The target is a bacterial thioesterase superfamily protein.

Target sequence: MKPDLSCELEIDPAFHDLDMMEIVWHGHYVKYLELARAVILRKHDYDWPQMRESGYGWPVVEMKLKYVSPIHYKQRIIVRAEITEWENRLRFDYLLRDADTGRKVNQAHTIQVAVSLKTGEMEYVCPEVLWKKLGVWPG

Starting nanobody, with residues numbered sequentially along the chain: QVQLQESGGGLVQPGGSLRLSCAASGDVSNALEIGWYRQSPGKQRELVATIISGGSTVHVYSVKGRFTISRENAKNAWYLQMNSLKPEDTGVYYCHAMLSPYTLSWGQGTQVTVSS

Backbone model:
């Protein structure tokens, strides 16, 4: 019925992710978001190789992270990500929670837009290939 | 471009264990991701487990506590230890590696069947 546009991942951060304060450095959160995004897109066979084959680049043009509480060494984190917009832009929403307590540690979103590889121009409406791959349609 | 080959699949009863292996044709010690995906009949390909650069490990929630990913850089290999197998784990398991954002490799898949 509803297409599967989400994922839920458990991340066990490596010691190498920590900064001098022994918490995950704020920049490493971006790679956790990127993995969750890739997991969803690979589920729908529309990761970077398929995007390129379809004639589009999908640059991230907006990213927001709200750092609610730090992530410590050996703290396991659940990342839930979901595609929430697909008509004019590709938006992912993310919620990161402590795996044991369920408390929110971070909340984020990313926005990507389609750029034609042929013309270099941004598409104001997402290409139909995205909708076909995700099993969604504009409203 | 690195070629990947899975092994270790098979038929197993519920509650049993299997260990999958992936052998790479070249050096993967600096890969951005190495891991395992699976595809069940009639379903989409989904992540099972991955090791990302820096060493952090990631598992899909449904295999929490049952599956363990590991790697052996000297052999250009990584493994998926699957314990407490359930019929829901049935599917084709693919190893994958991302050497760079532009270089993705997939294995051809190995069948895992969990049935009594």
């Amino acid at each position: 019925m509803k297409p599967d546009l989400s994922c839920e991942l458990e991340i066990d951060p490596a010691f190498h992710d920590l900064d001098m304060m022994e918490i995950v450095w704020h920049g490493h959160y971006v790679k956790y978001l990127e993995l969750a995004r890739a997991v969803i897109l690979r589920k729908h066979d529309y990761d970077w190789p398929q995007m390129r084959e379809s004639g589009y680049g999908w640059p991230v043009v907006e990213m927001k992270l709200k750092y609610v509480s730090p992530i410590h060494y050996k703290q396991r984190i659940i990342v839930r990500a979901e595609i929430t917009e697909w008509e004019n832009r590709l938006r992912f929403d993310y919620l990161l929670r402590d795996a044991d307590t369920g408390r929110k540690v971070n909340q984020a979103h990313t926005i990507q837009v389609a750029v034609s590889l042929k013309t270099g121009e941004m598409e104001y409406v997402c290409p139909e290939v995205l909708w076909k791959k995700l099993g969604v349609w504009p409203g | 471009q690195v070629q990947l080959q899975e092994s270790g699949g098979g038929l197993v009863q519920p509650g049993g264990s299997l260990r999958l292996s992936c052998a790479a044709s070249g050096d993967v010690s600096n890969a951005l991701e190495i891991g395992w995906y699976r595809q069940s009949p009639g379903k989409q390909r989904e992540l099972v487990a991955t090791i990302i650069s820096g060493g952090s490990t990631v598992h899909v929630y449904s295999v929490k506590g049952r599956f363990t990913i590991s790697r052996e850089n000297a052999k250009n290999a990584w493994y998926l230890q699957m314990n407490s197998l359930k019929p829901e784990d049935t599917g084709v398991y693919y190893c994958h590696a991302m050497l760079s954002p532009y270089t993705l490799s997939w294995g051809q898949g190995t069948q895992v069947t969990v049935s009594s």

All structures and binding changes described here are computed predictions, not measurements.

Q: What happens with S to Y at position 56, in the binder's CDR2?

A: Predicted affinity decreases sharply, and the starting design remains the incumbent. The serine rests against target P13 and hydrogen-bonds to D17 and the backbone of A14. The tyrosine variant cannot be placed reliably on the target, so crowding by the ring is only a possible explanation.

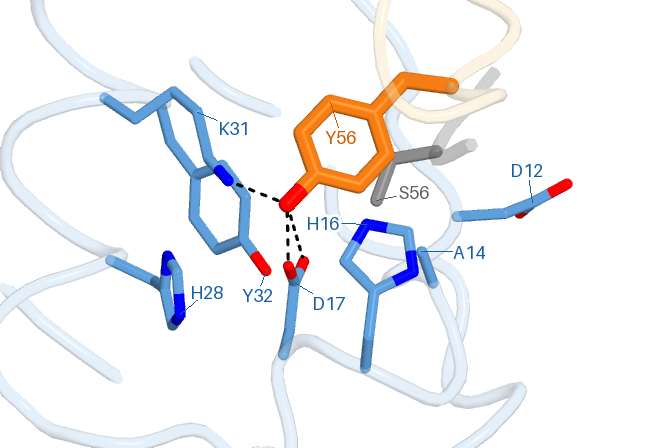
S to Y at position 56 near target A14, D17 and Y32, with the old side chain gray, the new one orange and target residues blue. Dashes in these pictures mark polar contacts in a single prediction; the text follows the consensus of the predictions, so the two can differ.

Q: What about I to L at position 52 together with T to R at position 57, both in CDR2?

A: The pair is predicted to be beneficial and is carried forward. Leucine keeps the contacts with target K31 and Y32 and also reaches L35. Arginine preserves the backbone hydrogen bond to target D12 and adds a salt bridge to it, despite lying near the target's positive R76. Binder Y61 also gains contact with target E8. Either substitution could account for the gain.

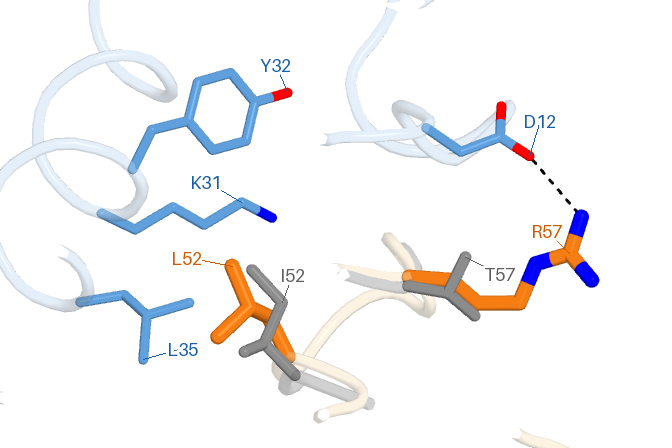
I to L at position 52 and T to R at position 57, with target D12, K31, Y32 and L35.

Q: How does E to N at position 33, in CDR1, fare?

A: It is predicted to impair binding, so the incumbent stays. The glutamate forms a salt bridge with target R42, whereas the shorter, uncharged asparagine only grazes target L35. Losing the charge pair is the likely cost.

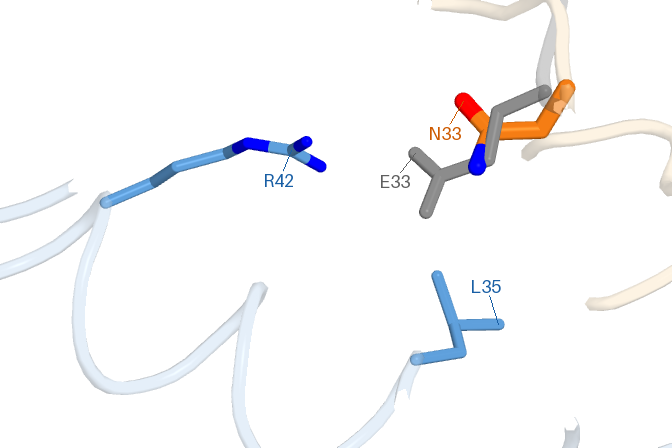
E to N at position 33, with target L35 and R42.

Q: What does S to I at position 56 do?

A: This step is predicted to be strongly deleterious and is dropped. Isoleucine touches target Y32 but gives up the contact with P13 and the hydrogen bonds to A14 and D17. A hydrophobic contact seems a poor exchange for those polar bonds.

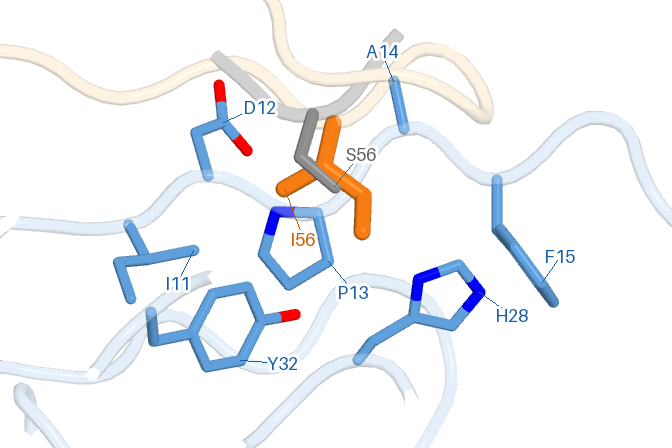
S to I at position 56, with target P13, A14 and Y32.

Q: And next door in CDR2, G to F at position 55?

A: Predicted affinity falls steeply, and glycine stays. It only brushes target A14, while phenylalanine lies against target H16. However, binder S56 loses its contact with target P13, suggesting that the loop needs glycine's small size or backbone freedom to seat its neighbour.

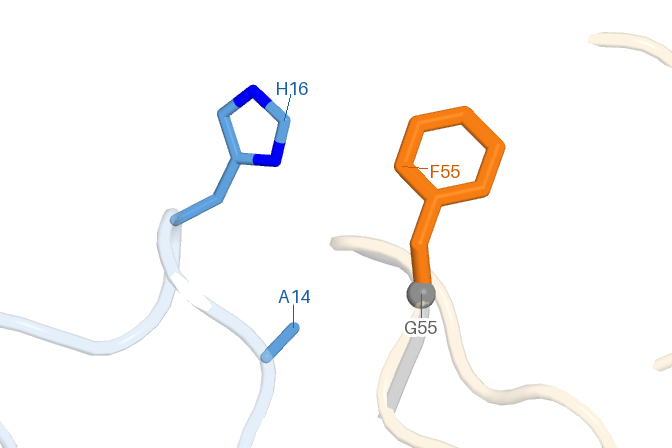
G to F at position 55, with target A14 and H16.

Q: What follows from L to G at position 52 with G to P at position 55?

A: Together they are predicted to impair binding severely, and neither is kept. The variant has no dependable placement, so its contacts are unknown. Glycine removes the side chain that meets target K31, Y32 and L35, and proline restricts the loop beside target A14. Either could be responsible.

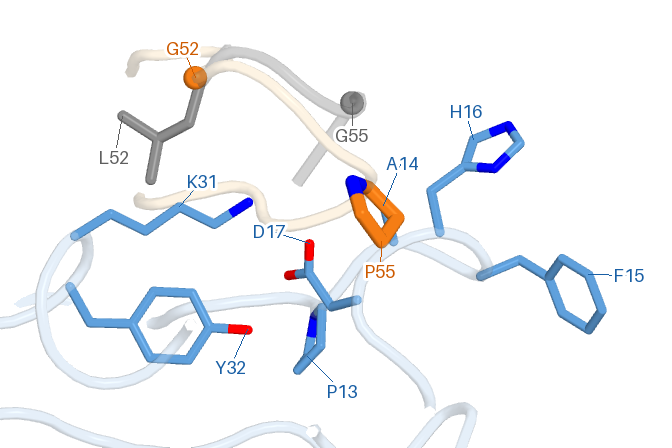
L to G at position 52 and G to P at position 55, overlaid on the incumbent's placement near target A14, K31 and Y32.

Q: In CDR3, what comes of P to R at position 101 with L to A at position 104?

A: Predicted affinity increases, making this the incumbent. Arginine, like the proline before it, only skims target W48, and alanine gives up leucine's contact with target P49. Elsewhere, binder R57 settles against target D12, while binder L52 leaves target Y32. These contacts do not readily explain the gain.

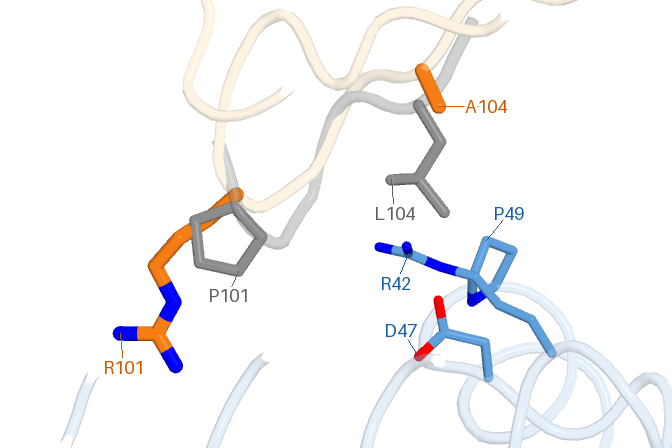
P to R at position 101 and L to A at position 104, with target R42, D47 and P49.

Q: How does S to D at position 56 turn out?

A: It is predicted to improve binding and joins the incumbent. Aspartate retains the contact with target P13 and the hydrogen bond to the A14 backbone, while adding packing against A14 and a salt bridge to K31. Binder K64 also meets target I78. These gains apparently outweigh trading the hydrogen bond to target D17 for two negative charges in close proximity.

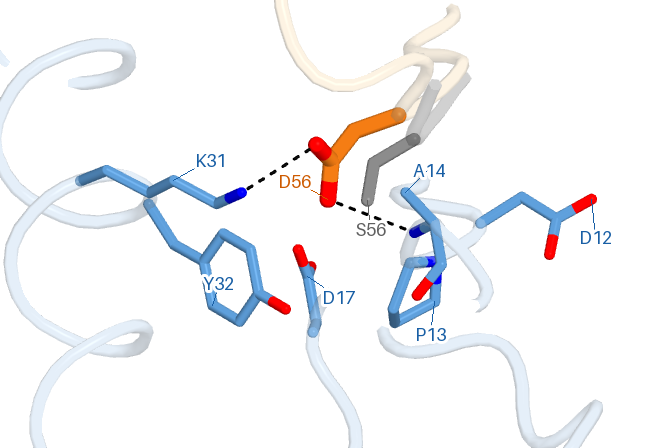
S to D at position 56, with target P13, A14, D17 and K31.

Q: What if H to N at position 59, in CDR2, accompanies M to I at position 98, in CDR3?

A: The combination is predicted to be deleterious and is set aside. Asparagine keeps the backbone pairing with target E10 and adds a hydrogen bond to it. Isoleucine, though, loses methionine's contact with target P49 and scarcely reaches R42. Binder R101 and Y102 also lose their packing against target W48 and R52, respectively. A loosened CDR3 is a plausible cause, but the substitutions are not tested separately.

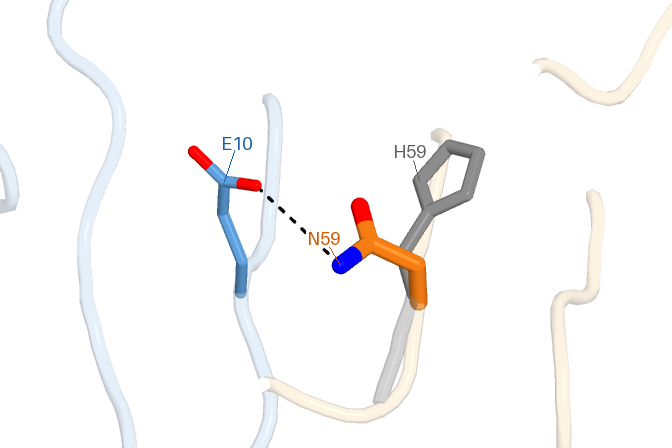
H to N at position 59, with target E10.

Q: What is the effect of L to Y at position 52 plus Y to F at position 102?

A: Predicted affinity decreases, leaving the incumbent in place. Both positions keep their partners: target L35 for position 52, and target W48 and R52 for position 102. Yet binder T50 and V58 lose target L35, and binder Q44 no longer packs against target K43. The bulkier tyrosine may displace its neighbours, though the missing hydroxyl at 102 could also matter.

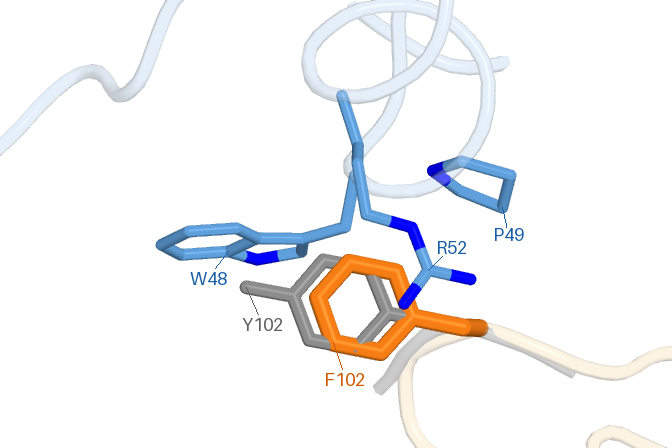
Y to F at position 102, with target W48, P49 and R52.

Q: And Y to P at position 102 on its own?

A: The substitution is predicted to impair binding and is not kept. Proline still touches target W48 but not R52, and binder M98 and R101 lose their packing against target P49 and W48. The aromatic side chain, or a less constrained backbone, probably helps hold CDR3 against this helical patch.

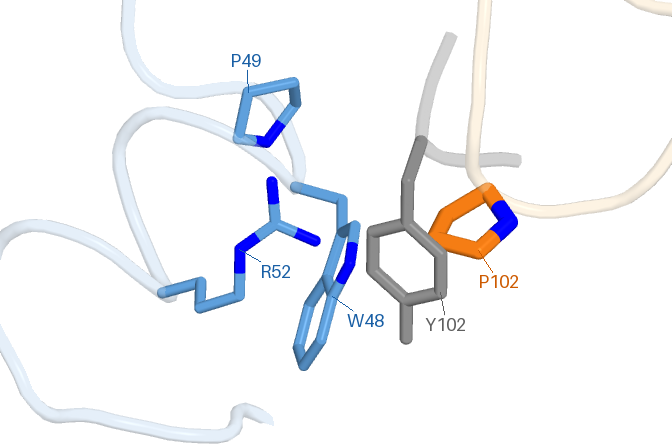
Y to P at position 102, with target W48, P49 and R52.

Q: Where does R to V at position 57 lead?

A: To a large decrease in predicted affinity, so arginine stays. The backbone hydrogen bond with target D12 survives, but the salt bridge and packing against it disappear. This suggests that the long, positive side chain contributes well beyond the backbone pairing.

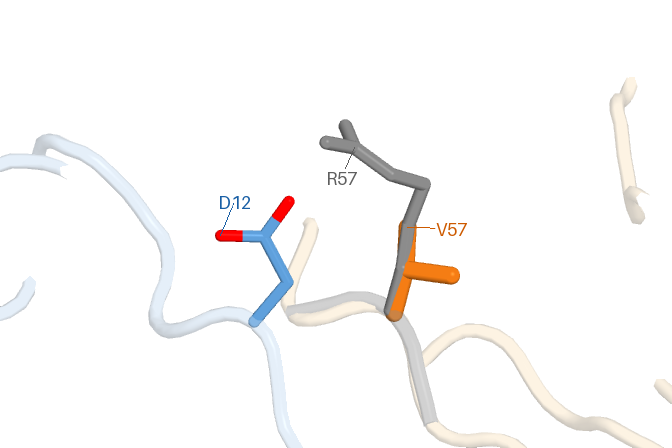
R to V at position 57, with target D12.

Q: What about D to V at position 56?

A: This step is predicted to be deleterious, and the incumbent stands. Valine contacts target A14 and Y32, but its side chain can neither hydrogen-bond to A14 nor pair with K31. Binder R57 also loses its salt bridge to target D12, so the disturbance appears to spread along the loop.

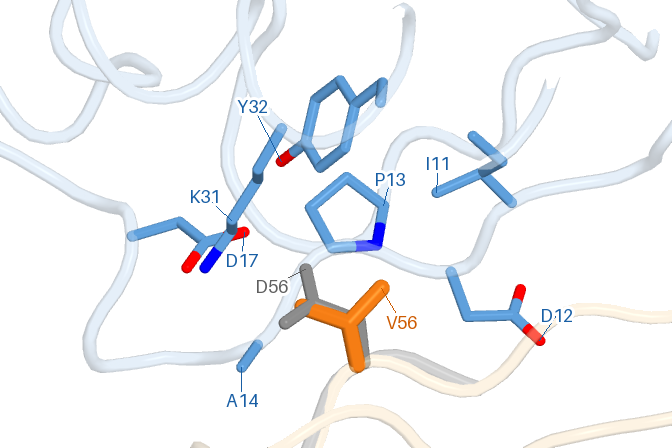
D to V at position 56, with target D12, A14, K31 and Y32.

Q: How do D to N at position 56 and V to P at position 58 fare together?

A: Predicted affinity decreases greatly, and both are discarded. Asparagine hydrogen-bonds to target D17, K31 and the D12 backbone, but forms no salt bridge. Proline keeps target L35 while losing L9 and I11, and binder R57 loses its backbone pairing with target D12. Proline may distort this strand, although the lost charge could share the blame.

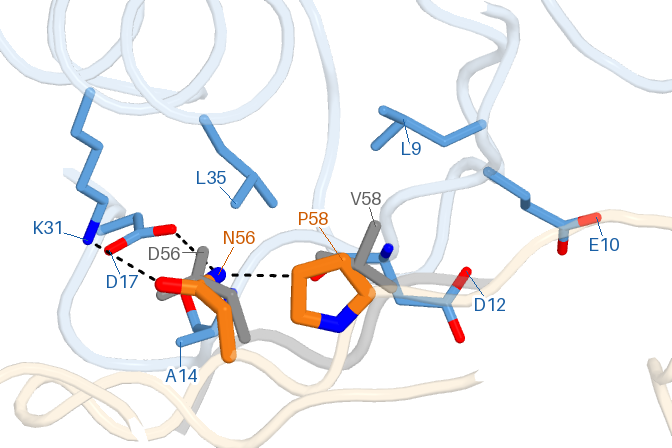
D to N at position 56 and V to P at position 58, with target L9, D12, D17, K31 and L35.

Q: What results from D to I at position 56?

A: It is predicted to be strongly deleterious, and aspartate is retained. Isoleucine lies against target D17 and Y32, without the A14 hydrogen bond or the K31 salt bridge. As with valine, a branched hydrocarbon seems ill suited to this polar site.

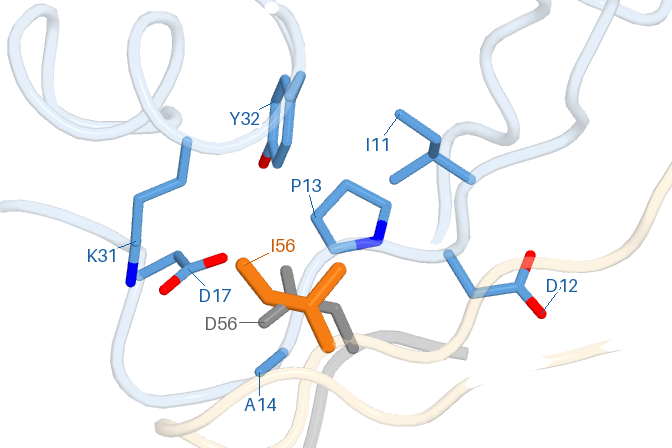
D to I at position 56, with target A14, D17, K31 and Y32.

The best design overall carries I to L at position 52, S to D at 56, T to R at 57, P to R at 101 and L to A at 104. Its predicted binding is far better than that of the starting design, and its interface is modelled with confidence.

Final sequence: QVQLQESGGGLVQPGGSLRLSCAASGDVSNALEIGWYRQSPGKQRELVATILSGGDRVHVYSVKGRFTISRENAKNAWYLQMNSLKPEDTGVYYCHAMLSRYTASWGQGTQVTVSS

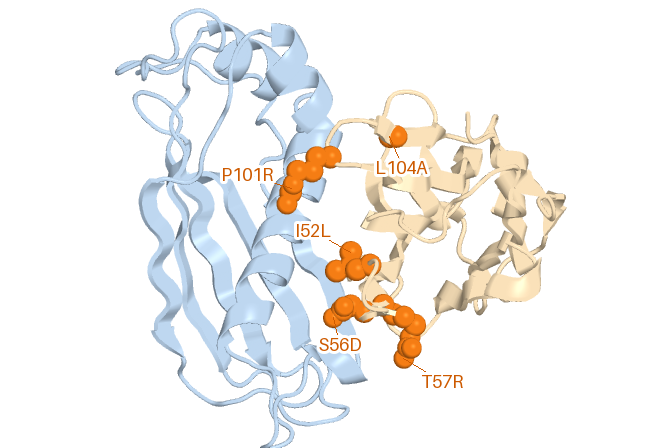
The final complex, with the target pale blue, the binder pale orange and the substituted side chains as orange spheres.

The predictions favor a binder whose CDR2 runs along the target's strand, with binder R57, H59 and framework Y61 pairing backbone to backbone with target D12, E10 and E8. Position 56 does best with a small polar side chain, particularly aspartate, which reaches target A14 and K31. Position 57 favors arginine opposite target D12, and position 33 favors glutamate opposite target R42.

Around these charge pairs, binder T50, L52 and V58 cover target L35, with the valine extending to L9 and I11. In CDR3, the favored arrangement sets M98 against target P49 and aromatic Y102 against target W48 and R52. Binder R101 also pairs with target E34 in the final model, though its own contribution is untested.

The predictions disfavor hydrophobic or bulky residues at 56, phenylalanine in place of glycine at 55, and removal of the charges at 33 and 57. Every variant that introduces proline, at 55, 58 or 102, also has lower predicted affinity, although only the one at 102 is tested alone.